# Mutating a minibinder against a DUF2190 family protein

The target is a DUF2190 family protein.

Target sequence: MASFVQAANGSVGSNPASPSPVSVYTVPATQQSVITGIAATNKTGFNLPVQIWVDKGGADLWIAKDVHLQPGAVTNIEGADKMVLAAGDIVKADARRITADGDAFSIVVSVYEDV

Starting binder sequence: SNHLSEKQLLEILEKFLIILIEELKGSEEAEKLLDKFLKELQNIFNKHKKSISVKDMIKEIKKVAKKVKKEKKKISKKFEKRIKELLDFVKKQQ

A model of the two together, with the target as the first chain:
């Protein structure tokens, strides 16, 4: 039964000396999902380059590569809607930063699940 | 000489990172260079976050910019302009 679902991570960190991306949303087994939107909020005082992609278990499919978020702004990620995801696909995110921290931006992935 | 706070140092290096991202994109080789120079900027931050002079910060920026020019064959005029603007920003912190 298809339903609208949101997956969120309120504290996405940085990618300093060792990349530490977060898994925001994993497509449930035996299902397909459609992304209906992605919004990200830059929590830093600096222009923040963020990366958002789909990990398909061997190759990354980029949603946004080094998209710059303005300080304190909520940004809707253009072009993310209507992307079809297969079972086991993972929406991942991180940011490039000088300092390590675990709280650079927040992200919400809106999904039409079990399509 | 005038010394930079940790916050000022971080702001300068974050601005420098944006310059590097814009110059070092569009190929796998450029991305590898970006990762290398990101690590160099992180090392500068960690080494100097207690204190660095404006003069020494200018030297660090020039050193990294020179390495970028040496390792990437084609450097845009925009890169040179933005490095000059970054150096001017650092000088205003005096």
């Amino acid at each position: 039964m298809a339903s609208f679902v949101q997956a969120a991570n309120g504290s996405v960190g940085s990618n300093p000396a060792s990349p530490s991306p977060v898994s925001v949303y994993t497509v449930p087994a035996t299902q397909q999902s459609v992304i209906t939107g992605i919004a990200a909020t830059n929590k830093t005082g600096f222009n923040l380059p963020v990366q958002i992609w789909v990990d398909k278990g061997g190759a990354d499919l980029w949603i946004a590569k080094d998209v710059h978020l303005q300080p304190g702004a909520v940004t809707n990620i253009e072009g993310a809607d209507k992307m079809v995801l297969a079972a086991g696909d993972i929406v991942k995110a991180d940011a490039r930063r000088i300092t390590a921290d675990g709280d650079a931006f927040s992200i919400v992935v809106s999904v039409y699940e079990d399509v | 000489s005038n010394h930079l706070s940790e916050k000022q140092l971080l702001e300068i290096l974050e601005k420098f990172l944006i310059i590097l991202i814009e110059e070092l994109k569009g190929s796998e080789e450029a991305e590898k260079l970006l990762d290398k120079f990101l690590k160099e900027l992180q090392n500068i931050f960690n080494k100097h976050k207690k204190s660095i002079s404006v003069k020494d910060m200018i030297k660090e920026i020039k050193k990294v910019a020179k390495k970028v020019k040496k390792e990437k064959k084609k450097i845009s005029k925009k890169f040179e302009k933005r490095i000059k603007e970054l150096l001017d920003f650092v000088k205003k912190q005096q």

All structures here are computed models of target and binder, so the outcomes are predictions rather than measurements.

## Step 1: I21F

I21F ranks worse than the starting design, which remains the current lead. On the binder's first helix, I21 rests against target P49, D66 and R96. The larger phenylalanine keeps these neighbours and also reaches target K65 and H68, so the contacts do not explain the decline.

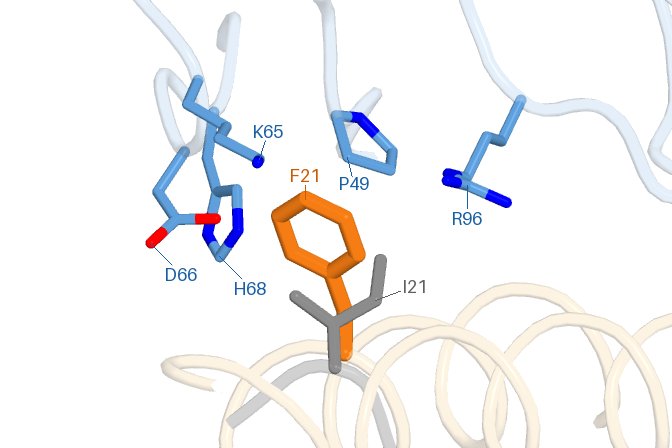
I21F, with the old side chain in gray, the new one in orange, and target P49, K65, D66, H68 and R96 in blue. In every panel, a dashed line is a polar contact in that particular model; some don't hold up in repeat predictions, and the text doesn't count them.

## Step 2: E14N+I21F+E60Q

With E14N+I21F+E60Q the design ranks worse, and its placement on the target is uncertain. Binder E14, on the first helix, forms a salt bridge with target R97 and a hydrogen bond to the I98 backbone. Asparagine gives up that charge, but its effect cannot be separated from those of F21 and of Q60, at a third-helix position without steady target contact.

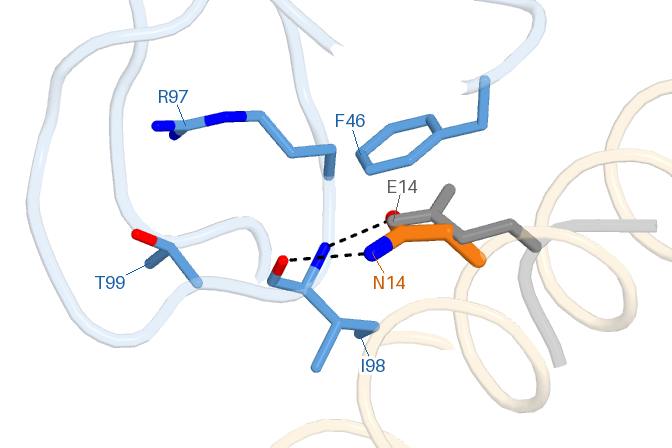
E14N beside target F46, R97, I98 and T99.

## Step 3: E11Q+L38M+K39D

E11Q+L38M+K39D ranks far worse and yields no reliable complex. In the current lead, binder E11 lies against target F46, while on the second helix L38 grazes target N15 and R96 to I98, and K39 grazes A17. Such modest contacts do not explain so large a drop.

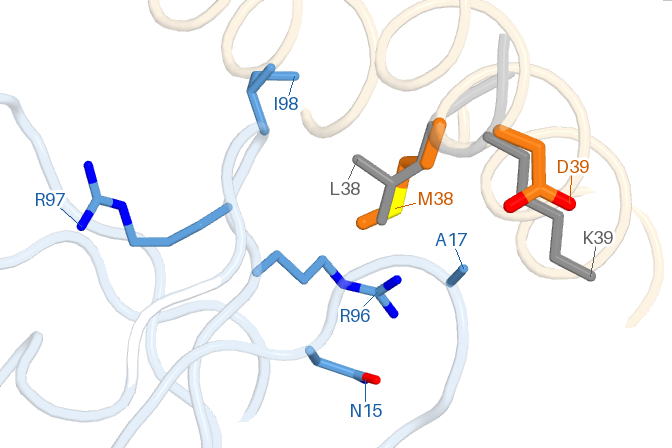
L38M and K39D overlaid on the earlier pose, near target N15, A17 and R96 to I98.

## Step 4: E14L+I18T+E31Y

The modelled interface deteriorates sharply with E14L+I18T+E31Y, leaving the binder's position in doubt. The mutations remove the acids that pair with target R97 (binder E14) and with K65 and R96 (binder E31). Threonine also offers target P49 and H68 less nonpolar surface than I18 does. Lost charge pairing is a plausible cause.

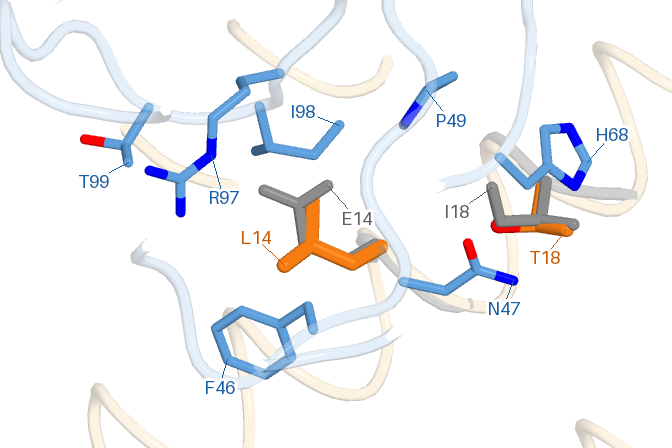
E14L and I18T overlaid on the earlier pose, near target F46, P49, H68, R97 and I98.

## Step 5: L10I+L13Y+D35N

L10I+L13Y+D35N ranks far worse, with no trustworthy placement. Binder L10 and L13 both touch target I98, and D35 forms a salt bridge with target R96. Reshaping the leucines may spoil a close hydrophobic fit, while asparagine cannot supply the charge.

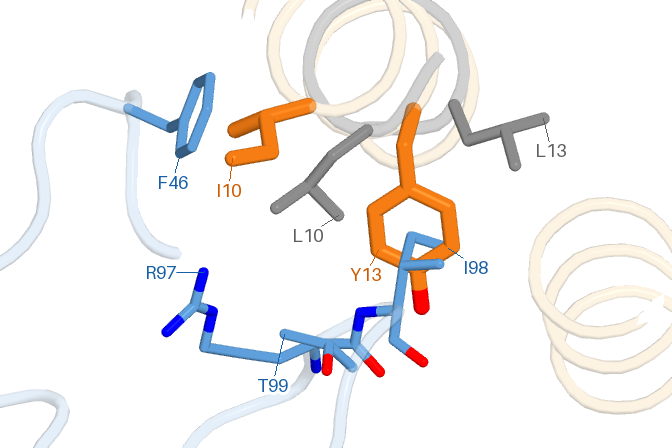
L10I and L13Y overlaid on the earlier pose, near target F46 and R97 to T99.

## Step 6: E31R+L38R+L41R

Introducing E31R+L38R+L41R makes the design rank far worse, and its pose is unresolved. Arginines replace binder E31, which pairs with target K65 and R96, and two leucines near target I98. They probably repel this already positive patch and remove some nonpolar cover from I98.

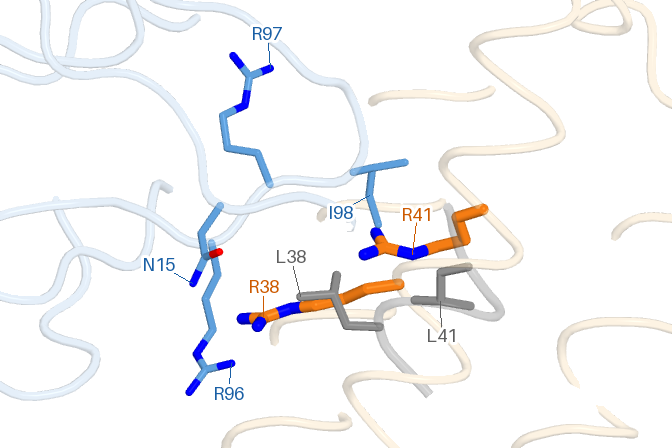
L38R and L41R overlaid on the earlier pose, near target N15 and R96 to I98.

## Step 7: E11Q+L13Y+L41I

E11Q+L13Y+L41I ranks far worse and cannot be placed reliably. Binder L13 and L41 meet target I98 from different helices, and E11 touches target F46. A bulky tyrosine or a differently branched isoleucine may fit poorly around I98, though neither is tested alone.

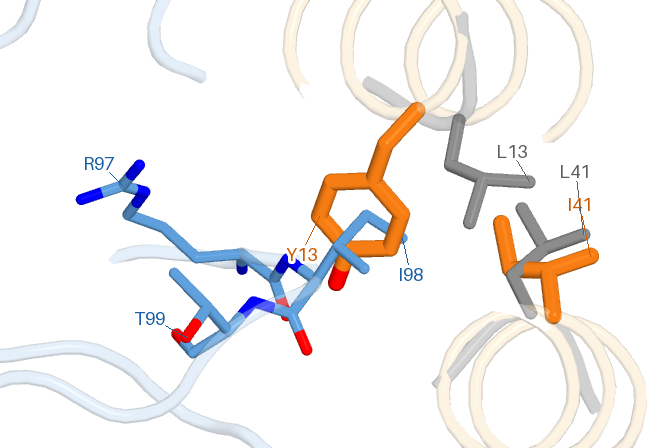
L13Y and L41I overlaid on the earlier pose, near target R97, I98 and T99.

## Step 8: L17D+E22R+L38E

Under L17D+E22R+L38E the modelled interface deteriorates greatly, and no dependable arrangement emerges. Binder L17 lies along target R96 to I98, with L38 nearby, while E22 only brushes target H68. Acids might seem suited to the target's arginines, but partly burying them in place of leucines could cost more than charge pairing returns.

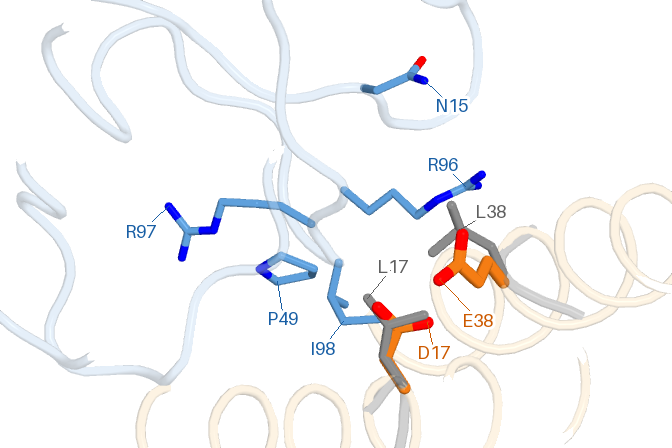
L38E and L17D overlaid on the earlier pose, near target N15, P49 and R96 to I98.

## Step 9: L10V+L13R+E14D

L10V+L13R+E14D ranks far worse, with an uncertain pose. All the replaced residues contact target I98. Valine shortens a nonpolar side chain, arginine puts charge beside I98, and aspartate may not reproduce the polar bonds of binder E14. Any of these could contribute.

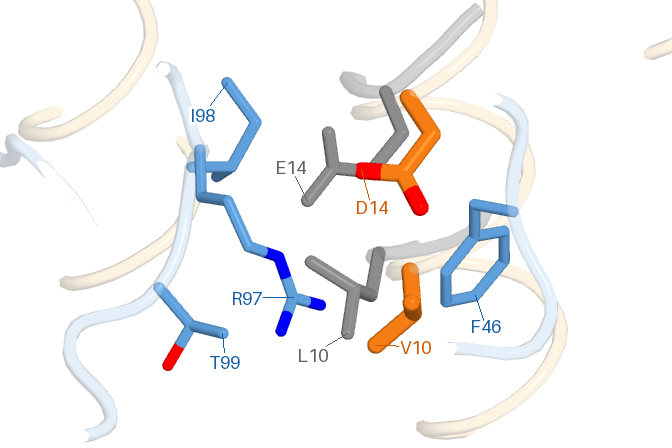
E14D and L10V overlaid on the earlier pose, near target F46 and R97 to T99.

## Step 10: E22A+K39Y+L41P

The E22A+K39Y+L41P variant ranks far worse and lacks a credible placement, so the starting design is still the current lead. Binder E22 and K39 only skim the target, whereas L41 sits against target I98. Proline is the likeliest culprit, since it tends to disrupt helices.

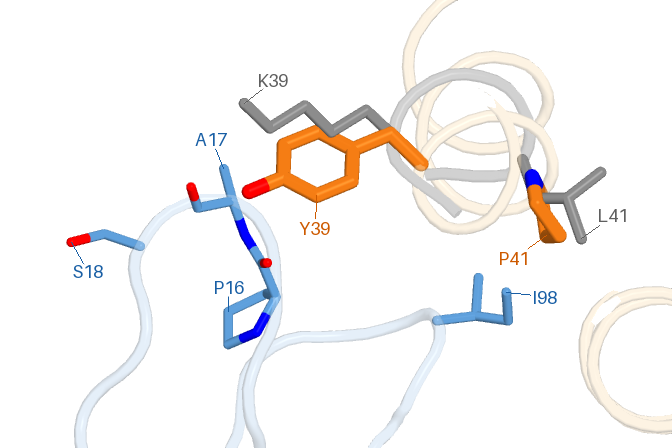
K39Y and L41P overlaid on the earlier pose, near target P16, A17, S18 and I98.

## Step 11: E11I+E14N+R82K

E11I+E14N+R82K ranks better and becomes the current lead. Binder N14 loses the salt bridge to target R97 but still touches F46 and hydrogen-bonds to the I98 backbone, so charge here appears dispensable. Binder I11 trades target F46 for a faint contact with G45, and position 82 has no steady contact before or after.

Elsewhere, binder L38 settles against target R96, F45 reaches A100, and Q42 shifts its hydrogen bond from the R97 backbone to that of T99, while binder L10 loses F46. The second helix may be better seated, but no single mutation can be credited.

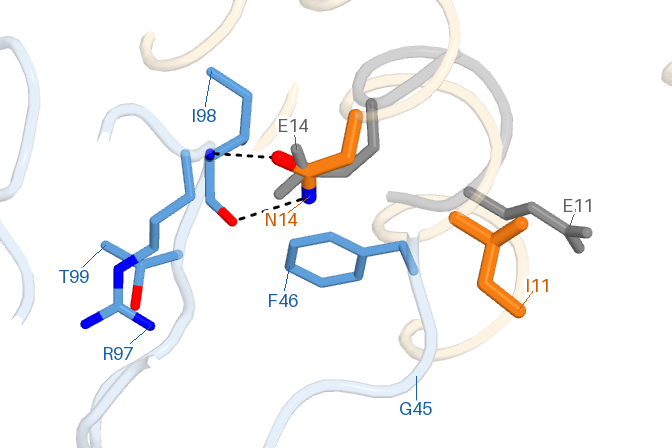
E14N and E11I beside target G45, F46 and R97 to T99.

## Step 12: I21F

On the new lead, I21F ranks worse and is dropped. The ring meets the same target residues as isoleucine: P49, D66 and R96. Binder Q42 gains target P16, but binder L17 loses target R96, hinting that F21 and L17 compete for space.

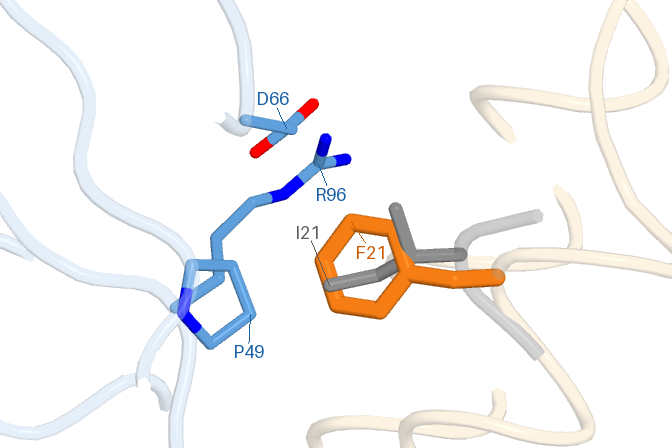
I21F beside target P49, D66 and R96.

## Step 13: I18V

I18V leaves the ranking essentially unchanged and is not kept. Binder I18 touches target N47 and H68, whereas the shorter valine only grazes N47. Those contacts seem to contribute little.

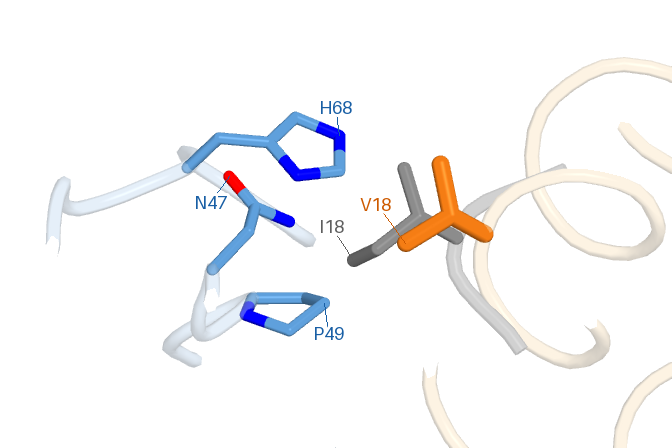
I18V beside target N47, P49 and H68.

## Step 14: L17A+I21F+E60Q

The modelled interface improves with L17A+I21F+E60Q, and all three mutations enter the current lead. Binder A17 withdraws from target R96 and R97, while F21 covers target P49, D66, H68 and R96. Binder K39 and Q42 gain contact with target A17 and P16, respectively, and Q60 has no steady partner.

Since F21 ranks worse whenever L17 is present, alanine may make room for the ring. That remains an inference, because E60Q arrives at the same time.

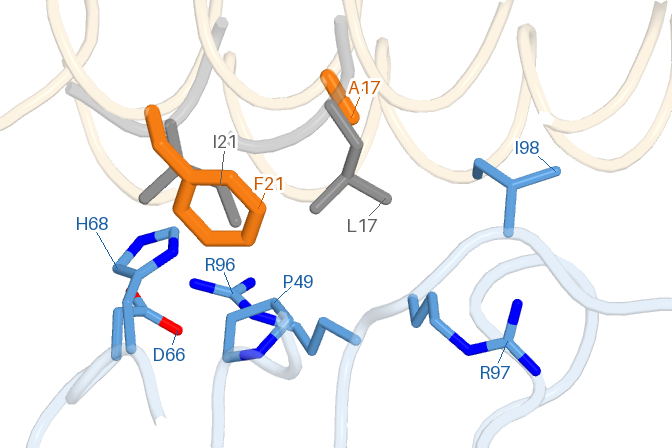
I21F and L17A beside target P49, D66, H68 and R96 to I98.

## Step 15: I18D

I18D ranks better and is carried forward. In the current lead, binder I18 only brushes target N47; aspartate instead forms a salt bridge with target R97. This probably helps by giving that arginine an acidic partner again. Binder L10, I11 and N14 also gain contact with target F46, although other contacts lapse, including binder L13 with target I98.

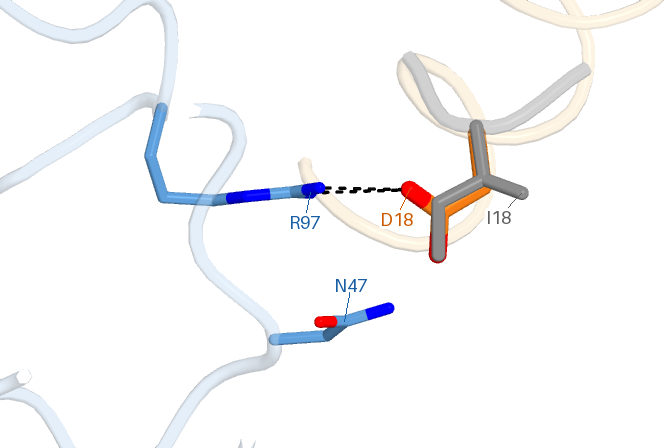
I18D beside target N47 and R97.

## Step 16: L10Q+D18N+K39V

With L10Q+D18N+K39V the modelled interface deteriorates sharply, and the current lead stands. Binder Q10 exchanges leucine's nonpolar contacts with target F46, I98 and T99 for contact with R97 and hydrogen bonds to T99 and the I98 backbone. Binder N18 loses the R97 salt bridge, E31 loses its bridge to target R96, and V39 still touches target A17. The new hydrogen bonds apparently cannot repay these losses.

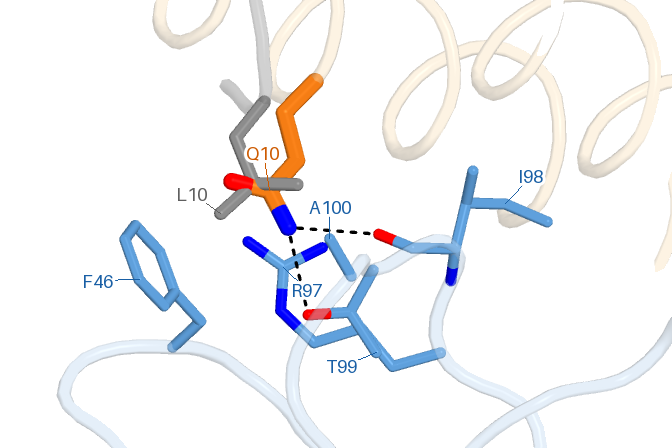
L10Q beside target F46 and R97 to A100.

## Step 17: L41Y

L41Y ranks far worse and is discarded. Both side chains contact target I98, and binder F21 even gains target H68, so the contacts leave the drop unexplained. Tyrosine may be too large or too polar for this site.

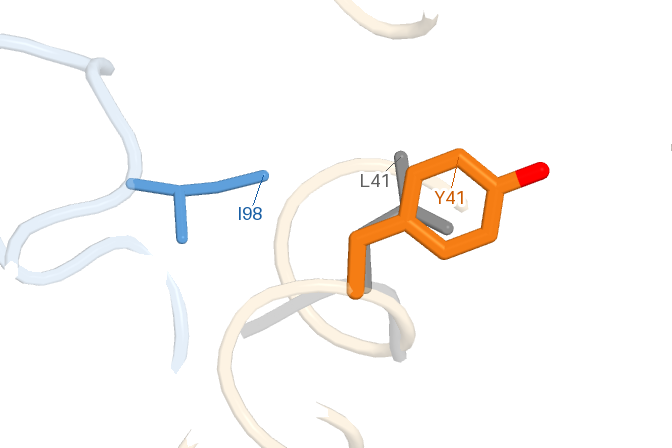
L41Y beside target I98.

## The final design

The best design is the lead from step 15, carrying E11I+E14N+L17A+I18D+I21F+E60Q+R82K. It ranks far better than the start, and its interface is predicted with confidence.

Final sequence: SNHLSEKQLLIILNKFADILFEELKGSEEAEKLLDKFLKELQNIFNKHKKSISVKDMIKQIKKVAKKVKKEKKKISKKFEKKIKELLDFVKKQQ

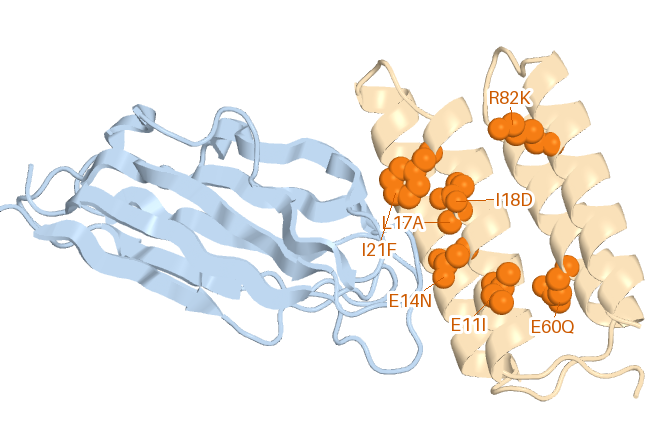
The final complex, with the target in pale blue, the binder in pale orange and the mutated side chains as orange spheres.

## What this target wants from a binder

The predictions favor nonpolar cover for target I98 and F46. Binder L10, L41 and F45 surround I98, while L10 and I11 meet F46. Neutral amides serve the neighbouring target backbone: binder N14 hydrogen-bonds to it at I98, and Q42 at T99.

They also favor acids facing the target's basic residues, with binder D18 pairing with R97, E31 with K65 and R96, and D35 with R96. Binder L34 and L38 lie against R96 as well. Phenylalanine at binder position 21, facing target P49, D66 and R96, is favored only in the combination that includes a small residue at 17.

The clearest things to avoid are tyrosine at binder position 41 and F21 alongside L17. Less certainly, because the evidence comes from combined mutations, the predictions disfavor charged or polar replacements for the leucines around target I98, removal of the acids at binder positions 18, 31 and 35, and proline within a contacting helix.